# Tuning a helical minibinder against an EVE domain

The surface covered by this binder combined a patch of tryptophan, proline, histidine and leucine side chains with polar loops rich in lysine and arginine. It belonged to an EVE domain-containing protein from the Terrabacteria group, and the sequence shown may be just one domain of that protein. The 71-residue minibinder met it mainly through helices 1 and 3.

Target sequence: MSVSEEVTYWMLVSSAENFEISRSRGFDLAGMKSRHGKKAAQVKPGDKVVFYLTGVMAFGGTAEVTGTAEYSEEPIWVSKKEGELYPYRFPIKIEVAADPGKYIPAVELVEQMEYTKKWPPEHWRLAFQGNVHKIPKTDYELIKSRIEETQKVMAT

Starting binder: SEAAEETRERFEEIKELALELVEDFEKMNGEMAEQLQIKVDFFDRYPDDPAALEQLMEIVESYAEKYEAMQ

This is the structural model for those sequences.
């Protein structure tokens, strides 16, 4: 009786500022807020991450999880919420990342995504409220593909 | 009924989002945290009413926009 764990596709909601801090570090770590310790404990190697960026309401990139979460209070990211350090950190390897100004607006993908259909179309923004979500594999693949399309250097 | 169960399930999801927003506001704007909590408590009395669900969805979106503007 063999048990293989299914890949979990995480959508992490963060600011564009924090995404760019992660880029400046080489996209070595992703983090979850102090209240999400239970979800952080579910993160495992081979999982995938999609970064949704608030304010700009756009997808910034995707990554693969390469290890388990560990608790740390070393400062990395910023928050206006006093005391929030995003202390549950897990190693990642970036797959694709759009540059500033080329993030993929979520509104362009909402109708194609399965995850957003849990809310009525006029309330699609609720799908991106909160900080940590599980999304279907097909949504991850859609988002990754769209970011890859913007990365083609061979386009004439 | 199935419709009432679907409404209640969506209500529980929106309530969870609202309570997370309350936590987000608590250390930034305690008055807004209190106001949102009061609204959640009111709507919690009507968890299978589609009209109440619609109103709570609009309220949560409004508070989420306010929170983002304060970031």
């Amino acid at each position: 009786m063999s048990v293989s764990e299914e890949v979990t596709y995480w959508m992490l909601v963060s600011s564009a500022e924090n995404f760019e801090i992660s880029r400046s570090r080489g996209f070595d770590l992703a983090g979850m807020k102090s209240r999400h310790g239970k979800k952080a404990a579910q993160v495992k190697p081979g999982d995938k991450v999609v970064f949704y960026l608030t304010g700009v309401m756009a997808f910034g990139g995707t990554a693969e999880v390469t290890g388990t979460a560990e608790y740390s209070e070393e400062p990395i990211w910023v928050s206006k919420k006093e005391g929030e350090l995003y202390p549950y950190r897990f190693p990642i390897k970036i797959e694709v990342a759009a540059d500033p100004g080329k993030y993929i607006p979520a509104v362009e993908l909402v109708e194609q995504m399965e995850y957003t259909k849990k809310w009525p179309p006029e309330h699609w923004r609720l799908a991106f409220q909160g900080n940590v979500h599980k999304i279907p594999k097909t949504d991850y693949e859609l988002i990754k593909s769209r970011i890859e399309e913007t990365q083609k250097v061979m386009a004439t | 009924s199935e419709a009432a169960e679907e409404t209640r399930e969506r209500f529980e999801e929106i309530k969870e989002l609202a309570l997370e927003l309350v936590e987000d506001f608590e250390k930034m704007n305690g008055e807004m945290a209190e106001q949102l909590q009061i609204k959640v408590d009111f709507f919690d009395r009507y968890p299978d009413d589609p009209a109440a669900l619609e109103q709570l969805m609009e309220i949560v979106e409004s508070y989420a926009e306010k929170y983002e503007a304060m970031q």

All structures and binding changes described here came from computer predictions of the interface, and none was measured. Each variant was built from the current lead, initially the starting binder, and compared with it. Substitutions were always in the binder, and the partners they touched were in the target.

## 1. Asp24Glu and Glu61Asp

Asp24, on helix 1, formed salt bridges with the target's Lys33 and Arg35. Glu61, on helix 3, hydrogen-bonded to His123 and lay against both it and Leu126. Lengthening the first acid and shortening the second was predicted to weaken binding, so the starting binder remained the lead.

Both new residues kept the old partners. The binder's Met57 lost touch with His123, but other contacts appeared, leaving no clear explanation.

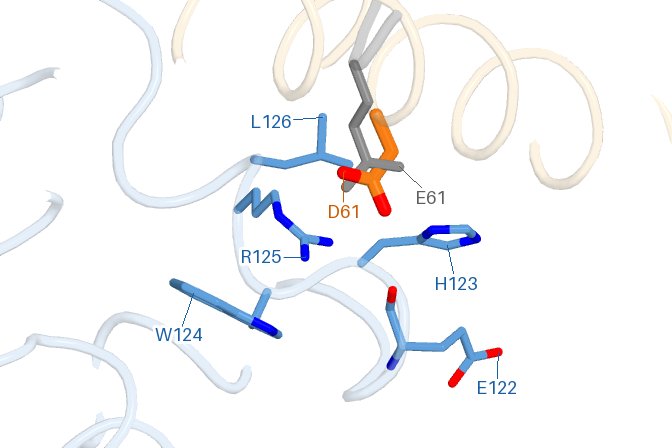
Glu61Asp near the target's His123, Arg125 and Leu126, with the old side chain gray, the new one orange and target residues blue. Here and below, any dashes link polar atoms that lie close in one sampled model; only those that persist from model to model count as bonds in the text.

## 2. Glu13Met and Met70Leu

Glu13, on helix 1, made a salt bridge with the target's Lys118 and touched Trp119. Met70, at the end of helix 3, hydrogen-bonded to Lys80 through its backbone. This variant came out ahead in the prediction and became the current lead.

Met13 rested against Lys118 and Trp119, while Leu70 only grazed Lys80 in this model. The binder's Arg10 also gained contact with Pro120, and Leu17 with Leu126. Flexible methionine may have suited the tryptophan ring and the lysine's hydrocarbon stem, though neither substitution was tested alone.

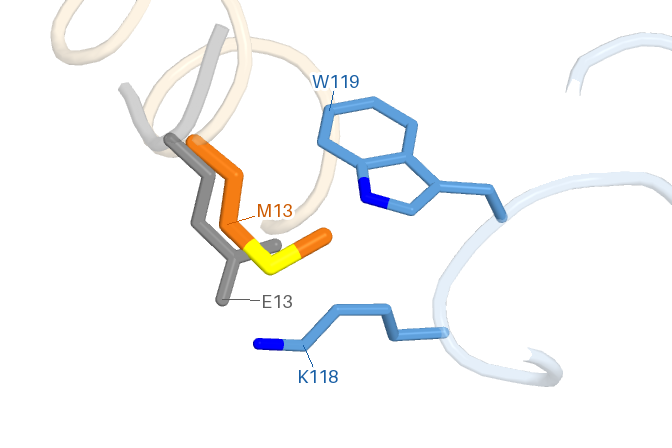
Glu13Met beside the target's Lys118 and Trp119.

## 3. Met13Glu and Asp24Ser

Met13 covered the target's Lys118 and Trp119, and Asp24 now paired with Arg35 and Lys81. Replacing them gave a large predicted loss, and the variant was dropped.

Glu13 touched Trp119 without recovering its earlier salt bridge, and Ser24 scarcely reached Lys81. The binder's Arg10 lost its hold on Lys118 and Trp119 as well. Helix 1 had probably been loosened at two separate places.

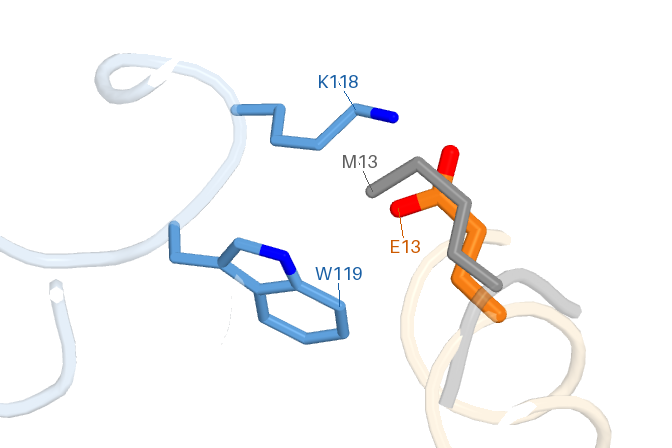
Met13Glu with the target's Lys118 and Trp119.

## 4. Ile14Ala

Ile14, on helix 1, sat against the target's Trp119 and Leu126. With alanine there, the modelled interface improved, and this variant took over as the current lead.

Ala14 touched only Trp119, and nothing was gained elsewhere, so the contacts did not explain the result. Branched isoleucine may have crowded the site, or alanine's strong preference for helices may have helped.

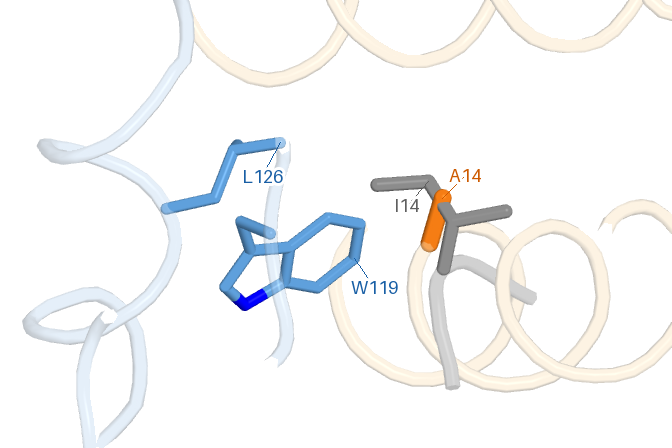
Ile14Ala next to the target's Trp119 and Leu126.

## 5. Glu61Thr and Glu68Asp

Glu61 hydrogen-bonded to the target's His123 and leaned on Leu126. Farther along helix 3, Glu68 hydrogen-bonded to Thr54 and the backbone of Gly55. The two shorter residues were predicted to weaken binding greatly and were not kept.

Thr61 touched His123 without a hydrogen bond, and Asp68 bonded to Gln129 instead of its former partners. On helix 1, Arg10 and Ala14 left Trp119, while Glu9 paired with Lys118. Losing polar anchors on one helix apparently disturbed the seating of the other.

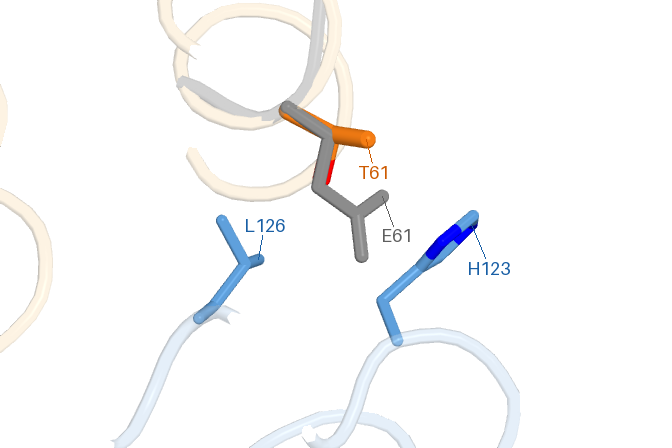
Glu61Thr near the target's His123 and Leu126, with the old binder laid onto the new pose.

## 6. Met57Trp

Met57, on helix 3, nestled among the target's Trp119, Pro120, His123 and Leu126. Tryptophan in its place made the modelled interface deteriorate sharply, and methionine stayed.

The variant could not be placed on the target with confidence, so its contacts were unknown. A rigid double ring was plausibly too bulky for a space that a flexible chain had filled.

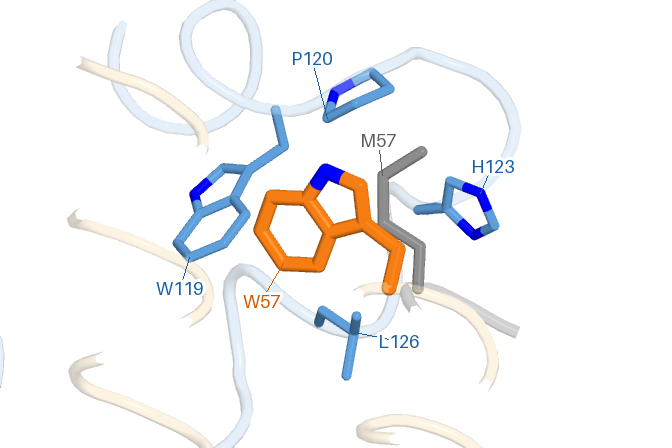
Met57Trp among the target's Trp119, Pro120, His123 and Leu126.

## 7. Glu54Arg and Glu61Asp

Glu54 and Glu61, both on helix 3, each hydrogen-bonded to the target's His123. Glu54 also lay near the like charge of Glu122. The variant came out far behind in the prediction and was discarded.

Arg54 found no lasting partner, despite having a charge opposite to Glu122. Asp61 kept its hydrogen bond but no longer lay against His123, and the binder's Arg10 lost Trp119 and Pro120. Holding the histidine from two positions may have mattered more than relieving the repulsion.

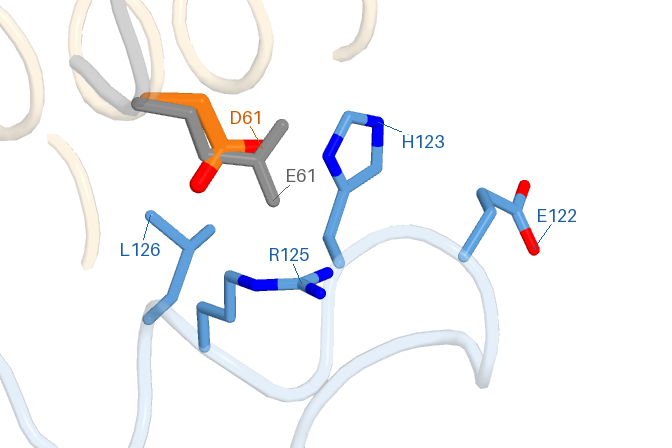
Glu61Asp alongside the target's Glu122, His123, Arg125 and Leu126.

## 8. Arg10Trp and Leu17Ser

Arg10 hydrogen-bonded to the backbone of the target's Lys118 and lay across Trp119 and Pro120. Two turns along helix 1, Leu17 touched Trp119, Leu126 and Gln129. A large predicted loss followed, leaving the current lead in place.

Trp10 retained the hydrogen bond and the proline contact, while Ser17 merely brushed Gln129. Neither reached Trp119, so the likely cost was reduced burial of the target's hydrophobic patch.

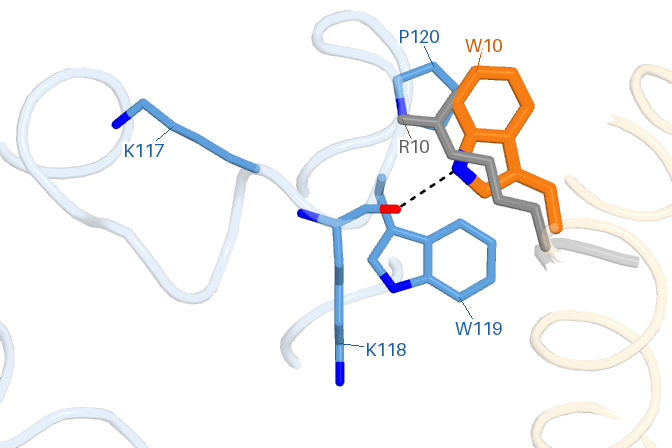
Arg10Trp by the target's Lys118, Trp119 and Pro120.

## 9. Met13Leu and Glu23Ser

On helix 1, Met13 contacted the target's Lys118 and Trp119, and Glu23 formed a salt bridge with Arg35. This pair of substitutions was predicted to weaken binding and was set aside.

Leu13 touched only Trp119, and Ser23 gave up the salt bridge for a faint contact with Lys81. Either leucine's shorter reach or the missing charge could have been responsible.

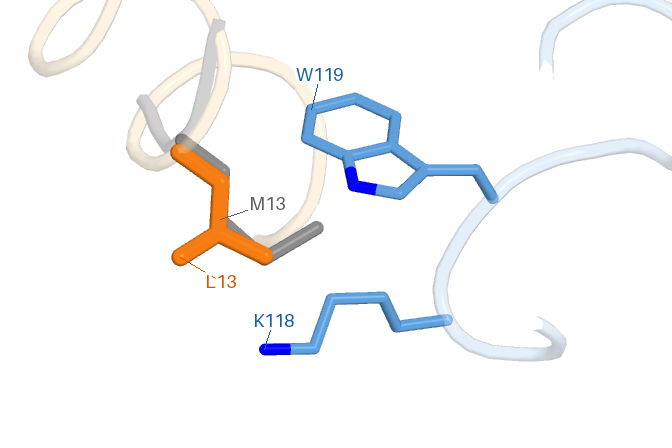
Met13Leu against the target's Lys118 and Trp119.

## 10. Glu20Lys

Glu20, on helix 1, made only slight contact with the target's Arg35 and Gly130. Reversing its charge put the variant behind in the prediction, so glutamate was retained.

Lys20 had no consistent partner. Because charges act at a distance, a positive side chain near Arg35 may have been unfavorable even without touching it.

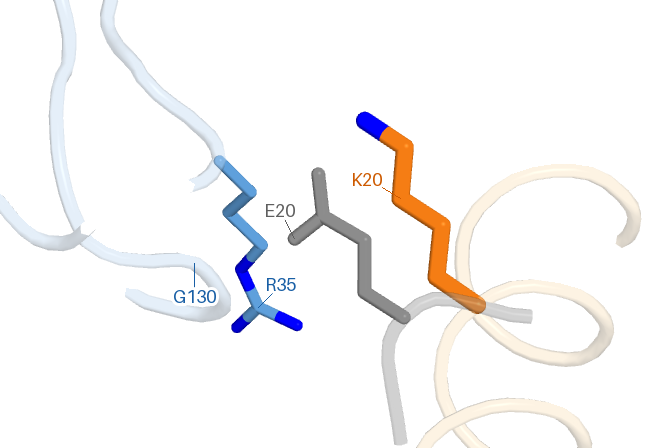
Glu20Lys near the target's Arg35 and Gly130.

## 11. Asp24Glu and Leu70Ala

Asp24 bridged the target's Arg35 and Lys81, and Leu70, as modelled in the current lead, made a backbone hydrogen bond to Lys80. The modelled interface deteriorated with these substitutions, and neither was carried forward.

Glu24 kept both salt bridges, but Ala70 hardly met Lys80. The binder's Glu23 lost its bridge to Arg35, and its Lys27 approached the like charge of Lys81. The longer acid seemed to add nothing, although its effect could not be separated from the alanine's.

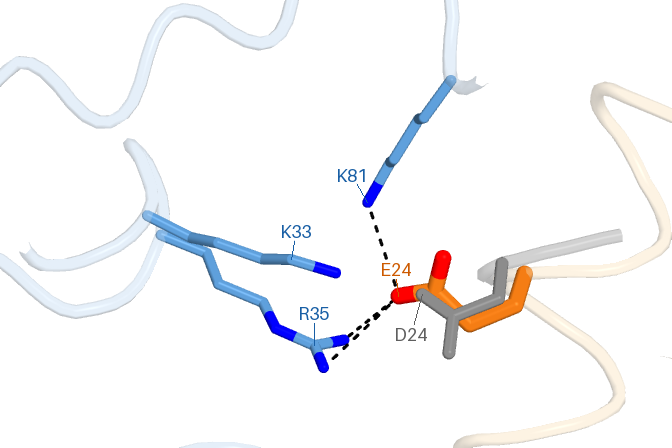
Asp24Glu with the target's Lys33, Arg35 and Lys81.

## 12. Leu17Ile and Leu21Asn

Leu17 touched the target's Trp119, Leu126 and Gln129, and Leu21, one turn along helix 1, also rested on Gln129. The prediction showed a large loss, and both leucines stayed.

Ile17 no longer reached Leu126, and Asn21 only skimmed Gln129. Several polar contacts elsewhere disappeared too. Leucine's shape may have mattered at position 17, since isoleucine is similarly hydrophobic, but the polar residue at 21 could equally have done the damage.

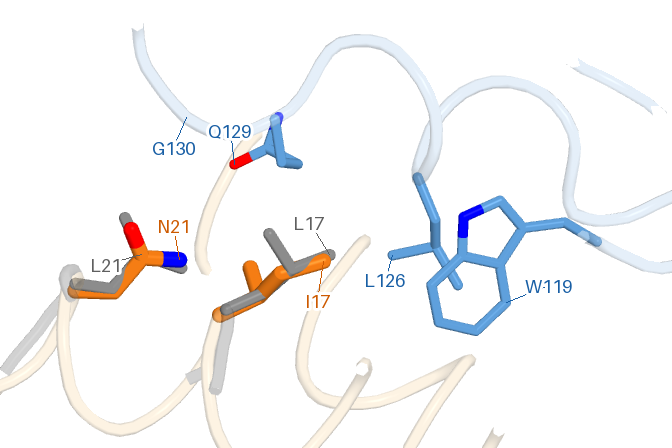
Leu17Ile and Leu21Asn facing the target's Trp119, Leu126 and Gln129.

## 13. Glu61Tyr and Glu68Leu

Glu61 hydrogen-bonded to the target's His123, and Glu68 to Thr54 and Gly55. Exchanging both acids for more hydrophobic residues was predicted to weaken binding severely, and the current lead stood.

Tyr61 lay against His123 and Leu126, Leu68 just grazed Gln129, and neither made a hydrogen bond. As in variant 5, the binder's Arg10 and Ala14 slipped off Trp119, again suggesting that polar contacts on helix 3 helped position the whole binder.

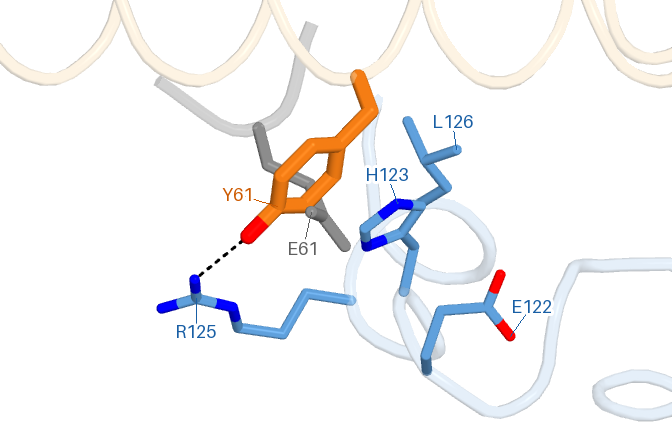
Glu61Tyr beside the target's His123, Arg125 and Leu126.

## 14. Asp24Trp and Glu68Asn

Asp24 held salt bridges to the target's Arg35 and Lys81, while Glu68 bonded to Thr54 and Gly55. Exchanging these acids for tryptophan and asparagine produced a predicted gain, making this variant the current lead.

Trp24 lay against Lys81 and Glu84, hydrogen-bonding to both, with a backbone bond in the case of Lys81. Asn68 bonded to Thr54 and Gln129. Elsewhere, the binder's Glu20 paired with Arg35 and its Tyr67 bonded to Lys33 and Asn131, although two backbone bonds to Lys80 were lost. The broad ring and the amide's ability to donate and accept hydrogen bonds could both have contributed.

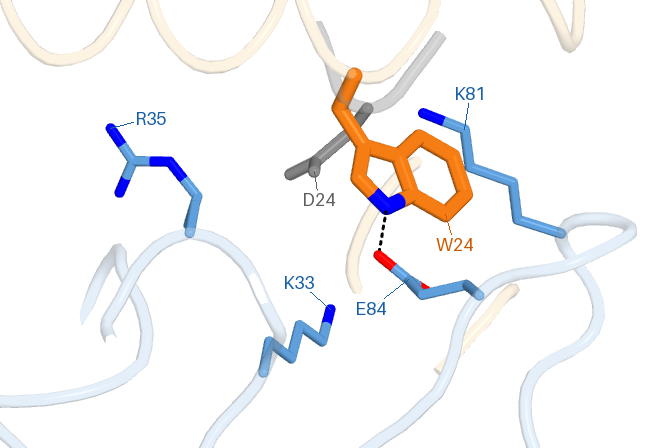
Asp24Trp amid the target's Lys33, Arg35, Lys81 and Glu84.

## 15. Asn68Ser and Leu70Tyr

Asn68 linked the target's Thr54 and Gln129, and Leu70 now rested against Lys80. This variant fell far behind in the prediction and was abandoned.

Ser68 bonded only to the backbone of Gly55, and Tyr70 made little contact with Lys80. The binder's Glu20 also lost Arg35, and Trp24 lost its backbone bond to Lys81. Serine was probably too short to span asparagine's partners, though tyrosine may have shared the blame.

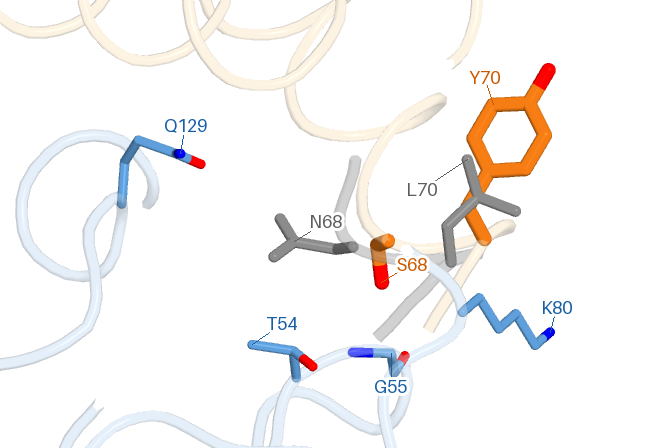
Asn68Ser and Leu70Tyr near the target's Thr54, Gly55, Lys80 and Gln129.

## 16. Met13Leu and Ala64Lys

Met13 lay over the target's Lys118 and Trp119, and Ala64, on helix 3, sat against Gln129. The modelled interface deteriorated greatly, so the current lead was unchanged.

No reliable binding arrangement emerged. Leu13 had still allowed a defined interface in variant 9, which cast suspicion on a long, charged lysine in alanine's small space, without proving it responsible.

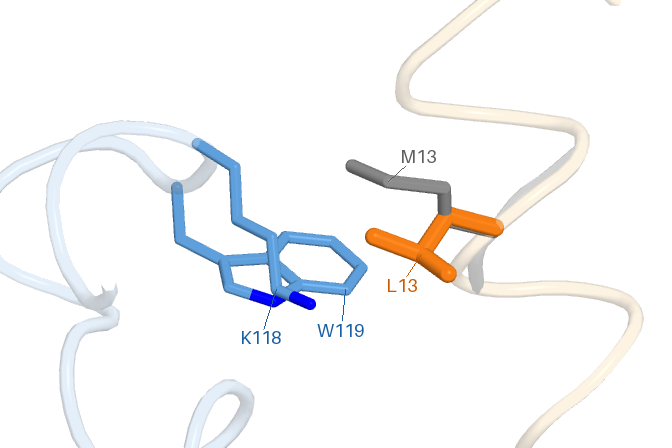
Met13Leu by the target's Lys118 and Trp119, with the variant laid onto the earlier design's pose.

## 17. Glu61Tyr

Besides its hydrogen bond to the target's His123 and its contact with Leu126, Glu61 now formed a salt bridge with Arg125. Tyrosine alone was predicted to weaken binding greatly and was rejected.

Tyr61 still touched His123 and Leu126 but lost both polar links. The binder shifted, and its Arg10 and Ala14 came off Trp119, as in variants 5 and 13. A change at position 61 was therefore enough to cause this rearrangement, suggesting that the glutamate anchored the pose.

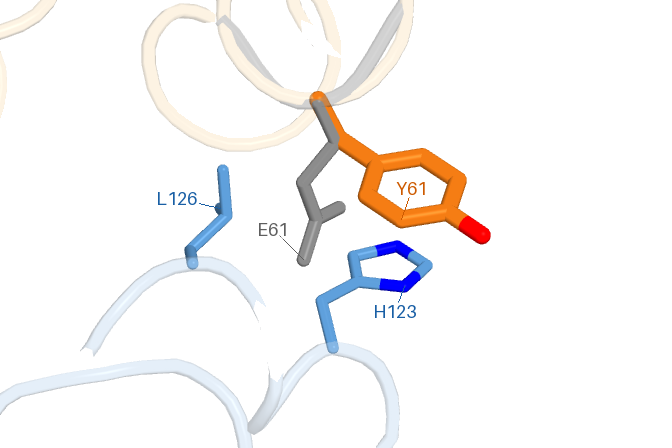
Glu61Tyr near the target's His123 and Leu126, with the old binder laid onto the new pose.

## The resulting design

Variant 14 was the best overall, carrying Glu13Met, Ile14Ala, Asp24Trp, Glu68Asn and Met70Leu. It came out far ahead of the starting binder in the prediction, with a confidently modelled interface.

Final binder: SEAAEETRERFEMAKELALELVEWFEKMNGEMAEQLQIKVDFFDRYPDDPAALEQLMEIVESYAEKYNALQ

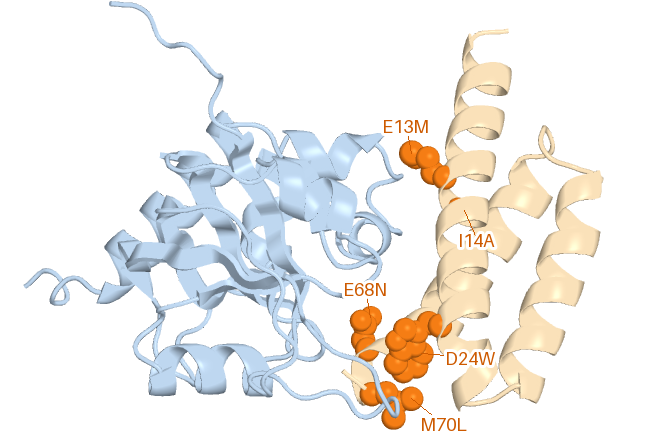
The whole final complex, with the target pale blue, the binder pale orange and side chains that differ from the start shown as orange spheres.

## What this target wants from a binder

The predictions favored close coverage of the target's Trp119 and Leu126, supplied by the binder's Arg10, Met13, Ala14, Leu17, Met57 and Val60. Single substitutions supported a small residue at 14 and flexible methionine over tryptophan at 57. Beside this patch, they favored Glu61 for reaching the target's His123 and Arg125, with Glu54 apparently giving a second hold on the histidine.

On the polar side, the favored binder placed an acid at 20 near the target's Arg35, tryptophan at 24 against Lys81 and Glu84, and asparagine at 68 between Thr54 and Gln129. Its Tyr67 bonded to Lys33 and Asn131, and its Leu70 rested on Lys80. The choices at 10, 13, 17, 24, 54, 64, 68 and 70 were less certain, having been tested only in pairs.

The predictions argued most directly against bulk at 57, positive charge at 20 and giving up the polar links at 61, and more tentatively against lysine at 64 or serine at 17, 24 and 68.